# A Nanobody Against a Bacillales tRNA Methyltransferase

The target is a tRNA methyltransferase from Bacillales, possibly a single domain of it. The binder is a 126-residue nanobody. All structures and binding effects described here come from computation, and none is an experimental finding.

Target sequence: MKIFENIINHKVSTITTEELLKYAKQFQISINQTQAKQIANYLRGKQVNIFQDSERSKIIKEIAKIAGPDTAREVNKLFMQFTK

Starting nanobody: EVQLQASGGGLVQAGGSLRLSCAASGRTSRVLSMAWFRQAPGKEREFVTAIFFFVGYTSYTDSVKGRFTISRDNAKNTVYLEMNSLKPEDTAVYYCATGYSLRLEAALRPDGLNYWGQGTQVTVSS

Predicted complex (target, then binder):
């Protein structure tokens, strides 16, 4: 259990701009290169835990500021697949 | 809705190999994991292996580690199970299954998965 969560959290906290664009394309989530760079910079180096509701909400709010509420909603749906 | 088609079963002697396939069709864009379960006569359906596409994470039940390998072909929406060094104890109907949850616990339990393929029989003779 914890090992799987740690792998997911580590991937989120180390994601690059290029990886973010690749995943957005795969999941059909609208995000441009500038937005992806800003999101990746926000996430990099943080000890995020998307399995904690409050930490996940902070991330989603920041994504909404950077890329808009529709993109944030789609990312939240993806995070919820891992947590619920 | 998602449809799954499992294939590749058969009769093989102990020590032999088989490759199972699970092809997904329908609304597959949010299908981000796939699991194999097996059911021997008189037993409950048991977890064999799963793959989670996002990070390439794989999990195996202890009895198949080192002998079975799960993999995925992104281009064909198909997951494979390579079964080597087969034992009579591996004899079962093998099912592939998926759901929209990416929680590890959900993939380990039959009631955590929403879509099931028809089974394919694997028989290992001694």
């Amino acid at each position: 259990m914890k090992i799987f969560e740690n792998i997911i959290n580590h991937k989120v906290s180390t994601i690059t701009t290029e990886e973010l664009l690749k995943y957005a394309k795969q999941f059909q989530i609208s995000i441009n290169q500038t937005q992806a760079k800003q999101i990746a910079n926000y996430l990099r180096g943080k000890q995020v835990n998307i399995f904690q509701d409050s930490e996940r909400s902070k991330i989603i709010k920041e994504i909404a500021k950077i890329a808009g509420p529709d993109t944030a909603r789609e990312v939240n749906k993806l995070f919820m697949q891992f947590t619920k | 809705e998602v449809q799954l088609q499992a294939s590749g079963g058969g009769l093989v002697q102990a020590g032999g190999s088989l490759r199972l396939s699970c092809a997904a069709s329908g609304r597959t864009s949010r299908v981000l994991s796939m699991a194999w379960f097996r059911q021997a006569p008189g037993k409950e359906r048991e977890f064999v292996t799963a793959i989670f596409f996002f990070v390439g994470y794989t999990s195996y039940t202890d009895s198949v580690k080192g002998r079975f390998t799960i993999s995925r072909d992104n281009a064909k929406n198909t997951v494979y199970l390579e079964m080597n060094s087969l034992k009579p104890e591996d004899t079962a109907v093998y099912y592939c299954a998926t759901g929209y949850s990416l929680r590890l616990e959900a993939a380990l339990r039959p009631d955590g998965l929403n879509y099931w393929g028809q089974g394919t029989q694997v028989t290992v003779s001694s």

Residues are numbered sequentially along each chain, without an antibody numbering scheme. All three binding loops touch the target. In CDR1, Arg30 hydrogen-bonds to target Gln81, and Leu32 rests on target Phe27. In CDR2, Phe52, Phe54, Val55 and Tyr57 cover a largely helical surface that includes target Phe4, Ile7, Ile8, Lys11 and Tyr23. In CDR3, residues 100, 102 and 103 follow the target's C-terminal stretch, while Leu104 and Glu105 reach its N-terminus.

Each mutant is compared with its parent, the best design so far, and all changes are made in the nanobody.

## 1. Positions 30, 31 and 104

Combining Arg30→Gly, Val31→Leu and Leu104→Gly likely disfavors complex formation. The mutant has no reliable pose. Val31 makes no steady contact, but the glycines remove side chains that bond to target Gln81 and cover target Met1 and Phe4. Either loss could matter.

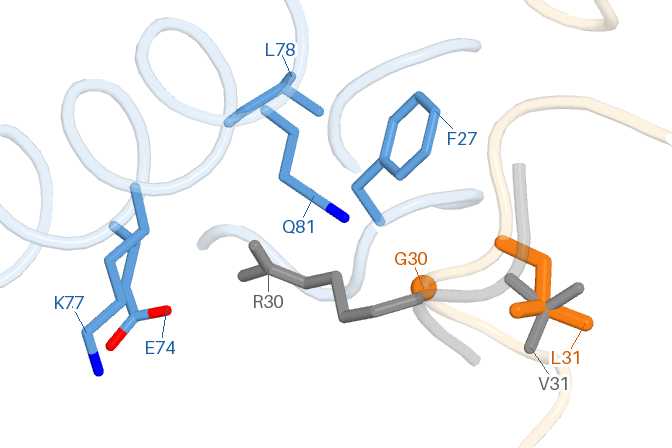
Arg30→Gly and Val31→Leu near target Phe27, Leu78 and Gln81, with old side chains gray, new ones orange and target residues blue. Throughout, dashed lines are the polar contacts of just the one model drawn; the description keeps to bonds found in a majority of the models.

## 2. Positions 52 and 100

With Phe52→Asn and Tyr100→Gly, predicted affinity is compromised. No dependable pose emerges. Polar asparagine is a poor substitute for a ring lying against target Phe4, and glycine may loosen the backbone that bonds to target Gln81.

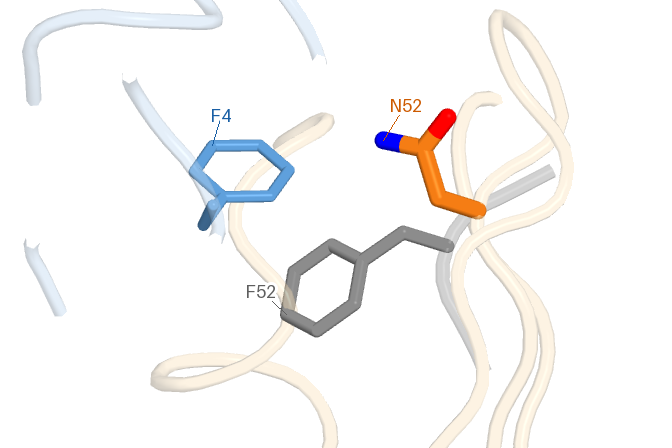
Phe52→Asn beside target Phe4.

## 3. Position 103

The Arg103→Met mutant should bind less avidly than the parent. Arginine lies against target Thr83 and Lys84, whereas the mutant cannot be placed with confidence. Methionine keeps a long, flexible chain, so the missing charged, hydrogen-bonding tip is the probable cause.

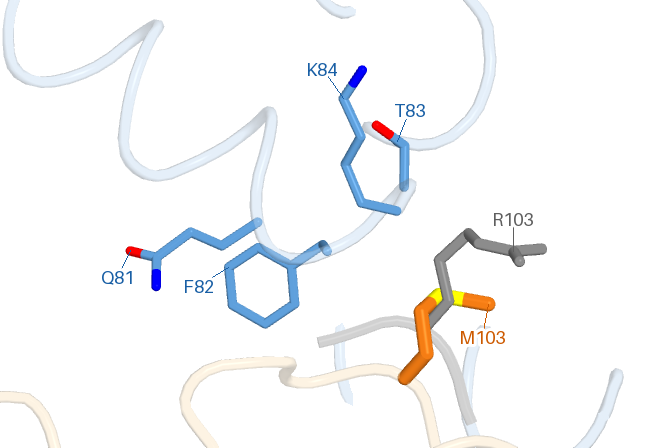
Arg103→Met beside target residues Gln81 to Lys84.

## 4. Positions 32, 55 and 57

Here Leu32→Val, Val55→Glu and Tyr57→Asp lower predicted binding. The pose becomes uncertain. Two carboxylates replace groups that cover target Phe4, Ile7 and Ile8, where shedding water would be costly. The shorter valine may also fall short of target Phe27.

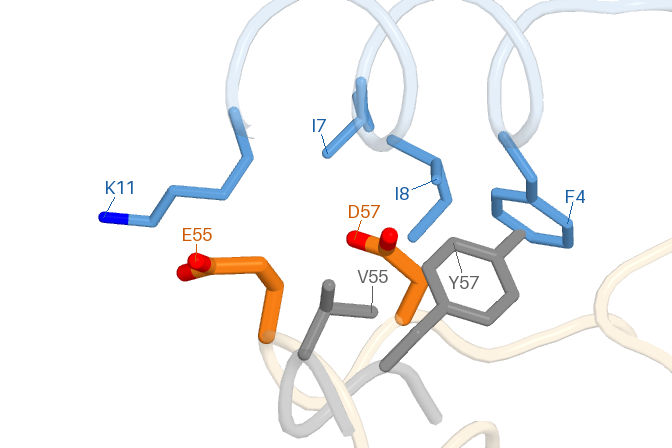
Val55→Glu and Tyr57→Asp near target Phe4, Ile7, Ile8 and Lys11.

## 5. Positions 52 and 104

With Phe52→Met and Leu104→Glu, affinity will probably increase. Met52 keeps contact with target Phe4 and adds Ile8. Glu104 trades target Met1 for Lys2, stays against Phe4, and hydrogen-bonds to the backbone of Ile3 and Phe4. Carboxylates suit the free amide groups at the start of a helix.

The pose also shifts. CDR1 gains contacts with target Gln26, Leu78 and Phe82, while Phe54 leaves target Phe82, Val55 leaves target Ile8, and Tyr100 loses its backbone bond. Neither change can take sole credit, and both pass into the new parent.

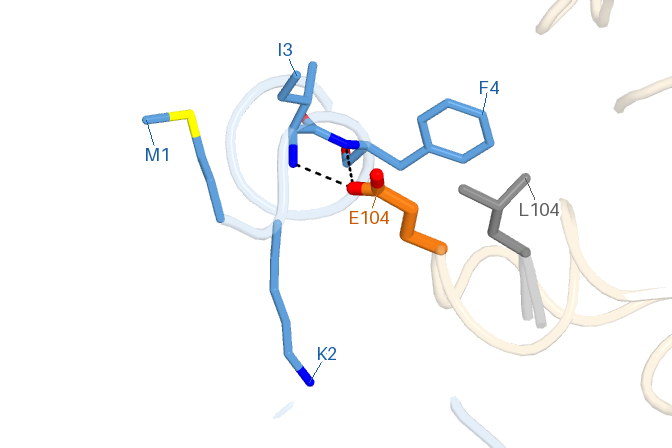
Leu104→Glu beside target residues Met1 to Phe4.

## 6. Positions 30, 32 and 55

Together, Arg30→Val, Leu32→Ile and Val55→Asn likely disfavor complex formation strongly. No convincing pose remains. In the parent, these positions touch target Leu78, Phe27 with Phe82, and Ile7 with Lys11, respectively. Branching near the CDR1 backbone may spoil the fit, as may a polar amide against target Ile7.

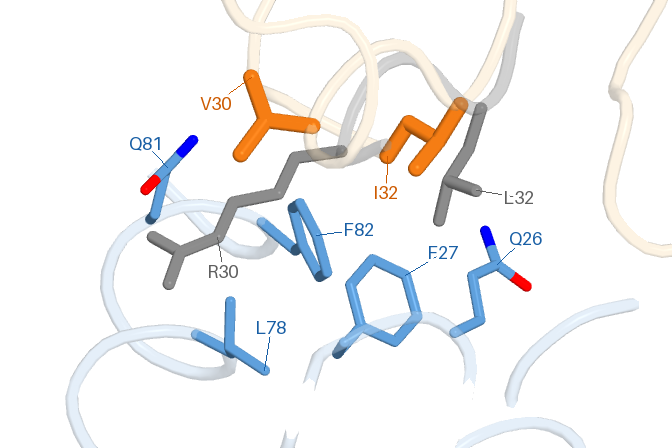
Leu32→Ile and Arg30→Val near target Phe27, Leu78 and Phe82.

## 7. Positions 29 and 102

For Ser29→Ala with Leu102→Arg, predicted affinity is severely compromised. The mutant finds no settled pose. Ser29 bonds to target Gln26 through its backbone, which alanine retains. Suspicion therefore falls on Arg102, which brings a charge to leucine's nonpolar site among target Ile8, Phe51 and Phe82.

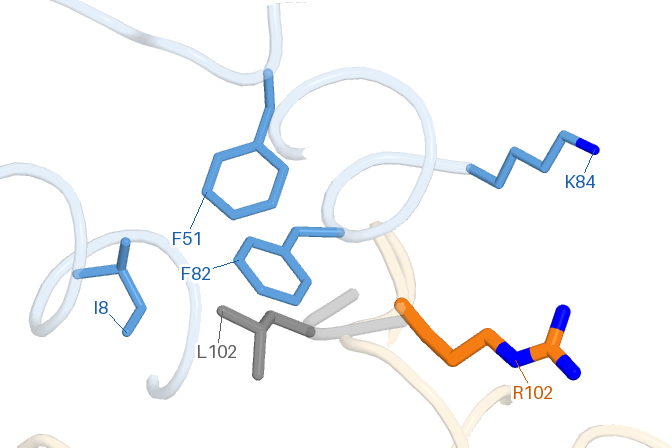
Leu102→Arg, laid onto the parent's pose, near target Ile8, Phe51, Phe82 and Lys84.

## 8. Position 30

The Arg30→Ser mutant should bind less avidly than the parent. Arginine's long chain rests on target Leu78, whereas serine only grazes target Phe27 and Gln81. Glu104 also loses touch with target Lys2. Reduced packing plausibly explains the decline in this parent.

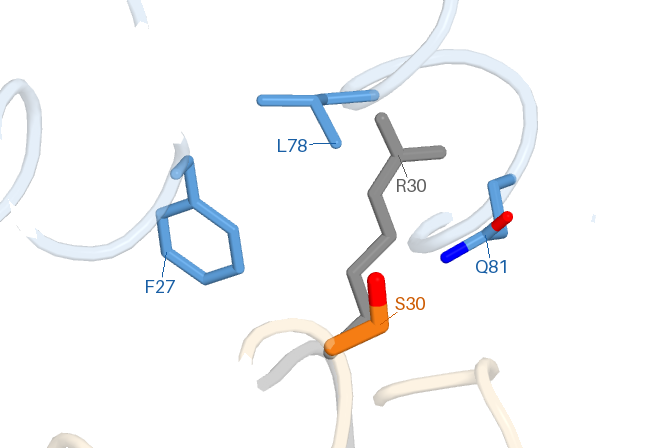
Arg30→Ser near target Phe27, Leu78 and Gln81.

## 9. Position 104

Here Glu104→Phe sharply lowers predicted binding. The pose is no longer well defined. A phenyl ring cannot accept glutamate's hydrogen bonds from the backbone of target Ile3 and Phe4, and its bulk may be hard to accommodate.

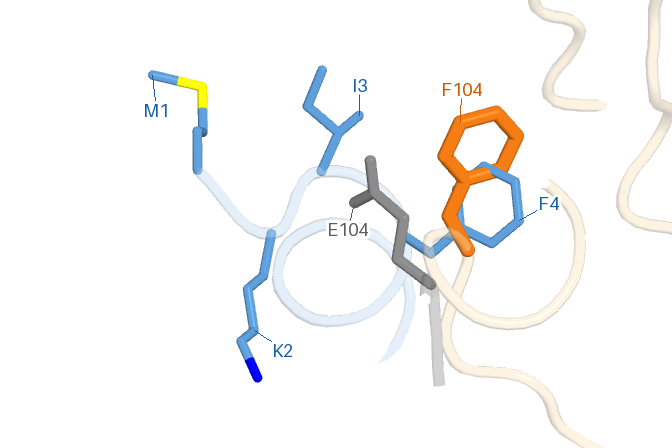
Glu104→Phe, laid onto the parent's pose, beside target residues Met1 to Phe4.

## 10. Position 100

With Tyr100→Arg, affinity will probably decrease. Both side chains lie against target Gln81, so the contacts do not explain the difference.

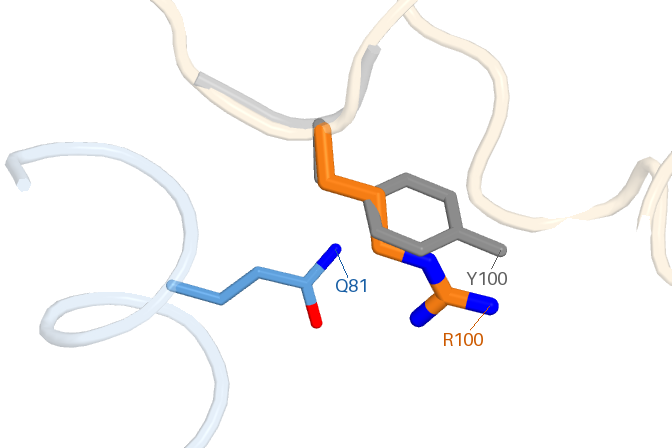
Tyr100→Arg beside target Gln81.

## 11. Positions 30, 31 and 100

The combination of Arg30→Ser, Val31→Ala and Tyr100→Ile likely favors complex formation. Ser30 moves from target Leu78 to Phe27, Ala31 gains a backbone hydrogen bond to target Gln26, and Ile100 keeps contact with target Gln81. CDR2 readjusts: Phe54 gains target Val12 and Val55 gains Phe4 and Ile8, while Met52 loses Ile8 and Tyr57 loses Ile3 and Ile7.

Ser30 alone is unfavorable in mutant 8, so the gain appears to depend on one or both of its companions. All three changes are carried forward.

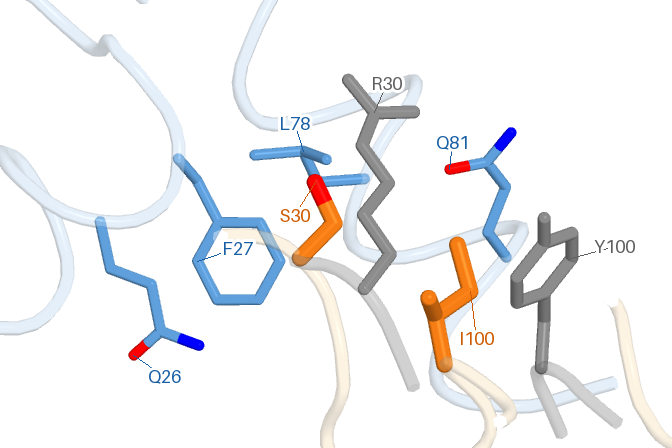
Arg30→Ser and Tyr100→Ile near target Gln26, Phe27, Leu78 and Gln81.

## 12. Position 104

For Glu104→Asp, predicted affinity is greatly compromised. Yet the local contacts grow. Glutamate in this parent touches only target Phe4, whereas aspartate also meets Lys2 and Ile3 and bonds to the backbone from Ile3 to Glu5.

The shorter side chain, however, places its charge close to that of target Glu5. Elsewhere, Tyr57 and Leu108 gain contacts, but Ala31 loses its bond to target Gln26, Val55 leaves target Phe4 and Ile100 leaves target Gln81. Repulsion and these losses may outweigh the new bonds.

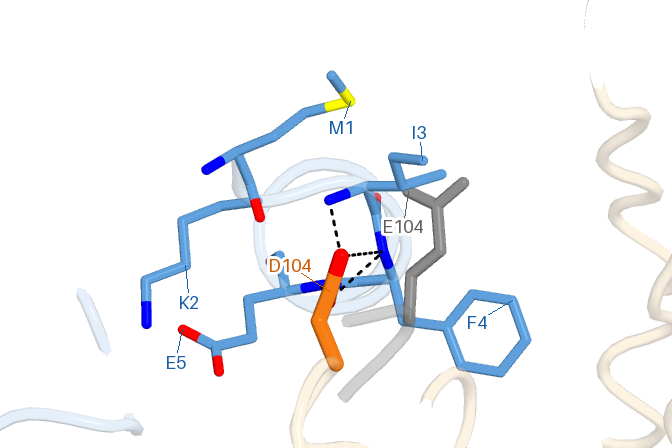
Glu104→Asp, with the parent laid onto the new pose, beside target residues Met1 to Glu5.

## 13. Positions 102 and 103

The mutant with Leu102→Phe and Arg103→Tyr should bind far less avidly than the parent. Its placement is unreliable. Leu102 fits against target Ile8 and Phe82 and pairs with the Phe82 backbone. Arg103 forms a salt bridge with target Glu5 and bonds to the backbone of Thr83 and Lys84. Tyrosine cannot supply that charge, and two rings may crowd the site.

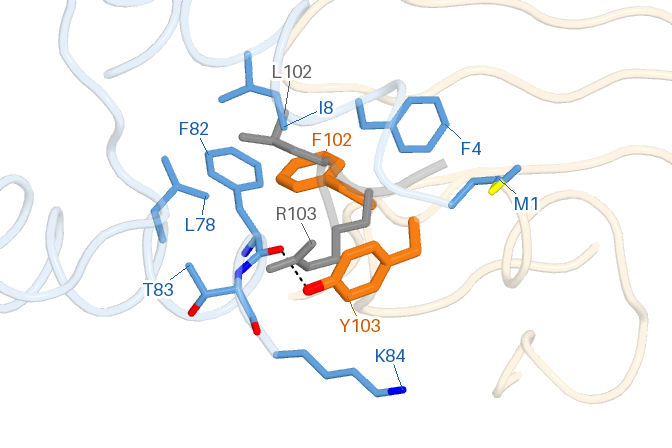
Arg103→Tyr and Leu102→Phe near target Phe4, Ile8, Phe82, Thr83 and Lys84.

## 14. Positions 29 and 108

Here Ser29→Phe and Leu108→Arg raise predicted binding. Position 29 keeps its backbone bond to target Gln26, and neither residue at 108 steadily touches the target. The contacts leave the gain unexplained. Both changes enter the parent.

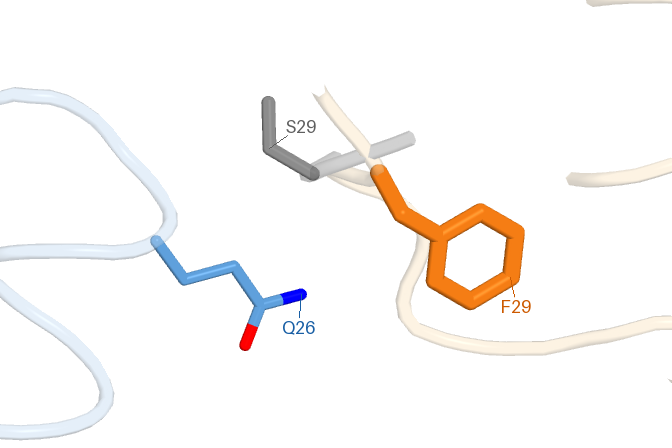
Ser29→Phe beside target Gln26.

## 15. Positions 54 and 104

With Phe54→Trp and Glu104→Lys, affinity will probably decrease. Tryptophan keeps phenylalanine's contacts with target Ile8, Lys11, Val12 and Tyr23, adding a hydrogen bond to Tyr23. Lys104 still touches target Phe4, and Leu102 gains target Phe51, but Ala31 loses its bond to target Gln26. Either the larger ring or the reversed charge could be responsible.

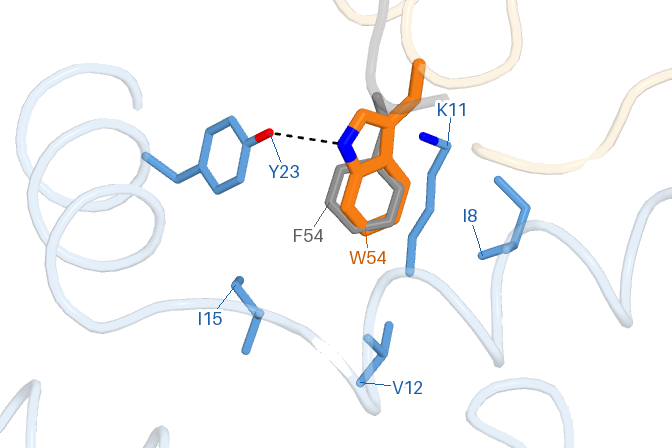
Phe54→Trp among target Ile8, Lys11, Val12, Ile15 and Tyr23.

## 16. Positions 54 and 101

Pairing Phe54→Trp with Ser101→Ala likely disfavors complex formation. Trp54 again bonds to target Tyr23, while alanine lacks the hydroxyl that bonds to the backbone of target Lys84. Glu105 and Asn114 gain polar contacts, and Arg103 trades packing on target Thr83 for Glu5.

The bond from Ala31 to target Gln26 disappears in both tryptophan mutants. This hints that the larger ring disturbs CDR1, although neither mutant isolates it.

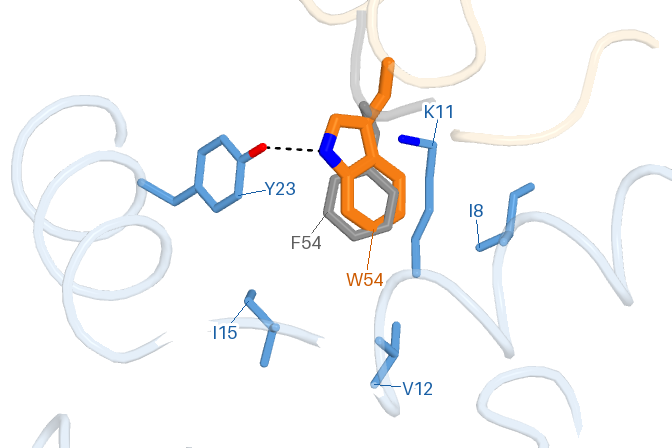
Phe54→Trp near target Ile8, Lys11, Val12, Ile15 and Tyr23.

## 17. Positions 54 and 103

With Phe54→His and Arg103→Ser, predicted affinity is badly compromised. No trustworthy pose is found. Histidine brings polarity to a mostly nonpolar site, while serine has neither the charge to pair with target Glu5 nor arginine's reach toward target Phe51.

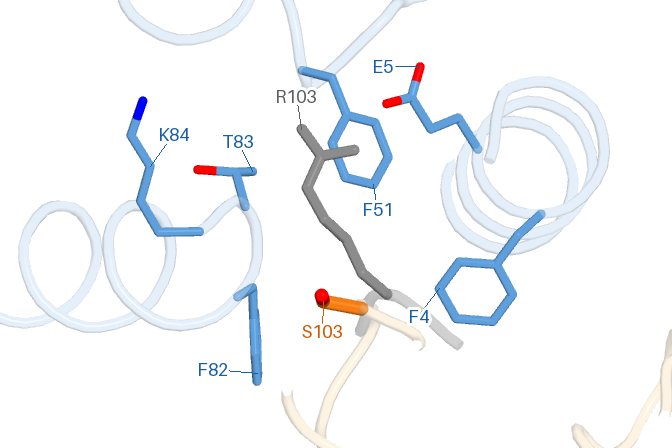
Arg103→Ser near target Glu5, Phe51, Thr83 and Lys84.

## 18. Position 103

The Arg103→Phe mutant should bind much less avidly than the parent. It too lacks a clear pose. A ring offers packing surface but neither the salt bridge to target Glu5 nor the hydrogen bond to the Thr83 backbone. As with methionine, hydrophobic bulk seems unable to replace arginine.

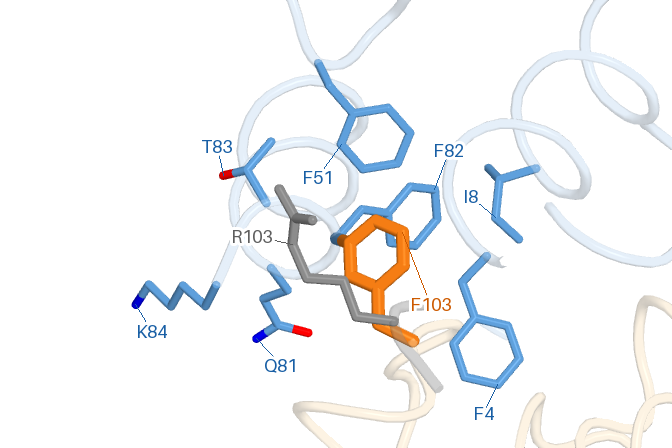
Arg103→Phe near target Phe51, Phe82, Thr83 and Lys84.

## 19. Position 32

Here Leu32→Met raises predicted binding. Methionine retains contact with target Phe27 and Phe82 and also reaches Tyr23. Its longer, unbranched chain and polarizable sulfur plausibly suit this aromatic cluster. The change is kept.

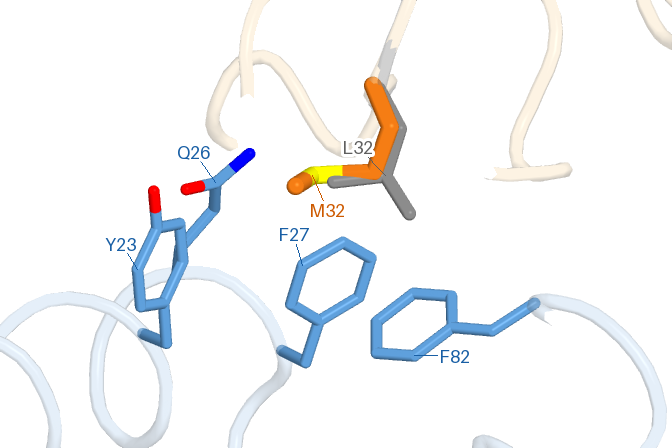
Leu32→Met among target Tyr23, Gln26, Phe27 and Phe82.

## The resulting design

Mutant 19 is the best overall, with a confidently modelled interface and much stronger predicted binding than the start. It carries Ser29→Phe, Arg30→Ser, Val31→Ala, Leu32→Met, Phe52→Met, Tyr100→Ile, Leu104→Glu and Leu108→Arg.

Final nanobody: EVQLQASGGGLVQAGGSLRLSCAASGRTFSAMSMAWFRQAPGKEREFVTAIMFFVGYTSYTDSVKGRFTISRDNAKNTVYLEMNSLKPEDTAVYYCATGISLREEAARRPDGLNYWGQGTQVTVSS

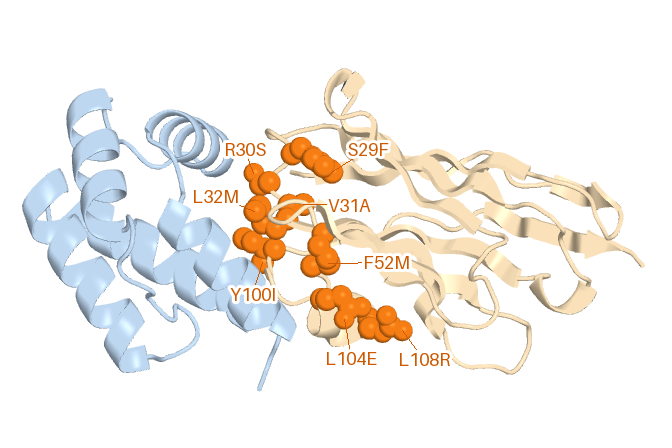
The whole final complex, with the target pale blue, the nanobody pale orange and side chains that differ from the start as orange spheres.

## What the target asks of a binder

The predictions favor nonpolar cover for the target's helical face. Met32 meets target Tyr23, Phe27 and Phe82, and Ile100 meets target Phe27, Leu78, Gln81 and Phe82. In CDR2, Phe54 sits among target Ile8, Lys11, Val12 and Tyr23, while Met52, Val55 and Tyr57 gather around target Phe4.

They also favor specific polar partners. CDR1 bonds to target Gln26, with small residues at 30 and 31 accepted alongside Ile100. Ser101, Leu102 and Arg103 bond to the target's C-terminal backbone, with leucine also packing on target Ile8 and Phe82 and arginine pairing with target Glu5. At 104, glutamate is preferred over both phenylalanine and aspartate.

The clearest things to avoid are losing Arg103 and bringing an acidic group close to target Glu5. Polar residues at 52, 55 or 57, arginine or phenylalanine at 102, and other rings at 54 also look unfavorable, though each is tested only alongside other changes. Additional hydrogen bonds do not ensure better predicted binding when contacts elsewhere are lost.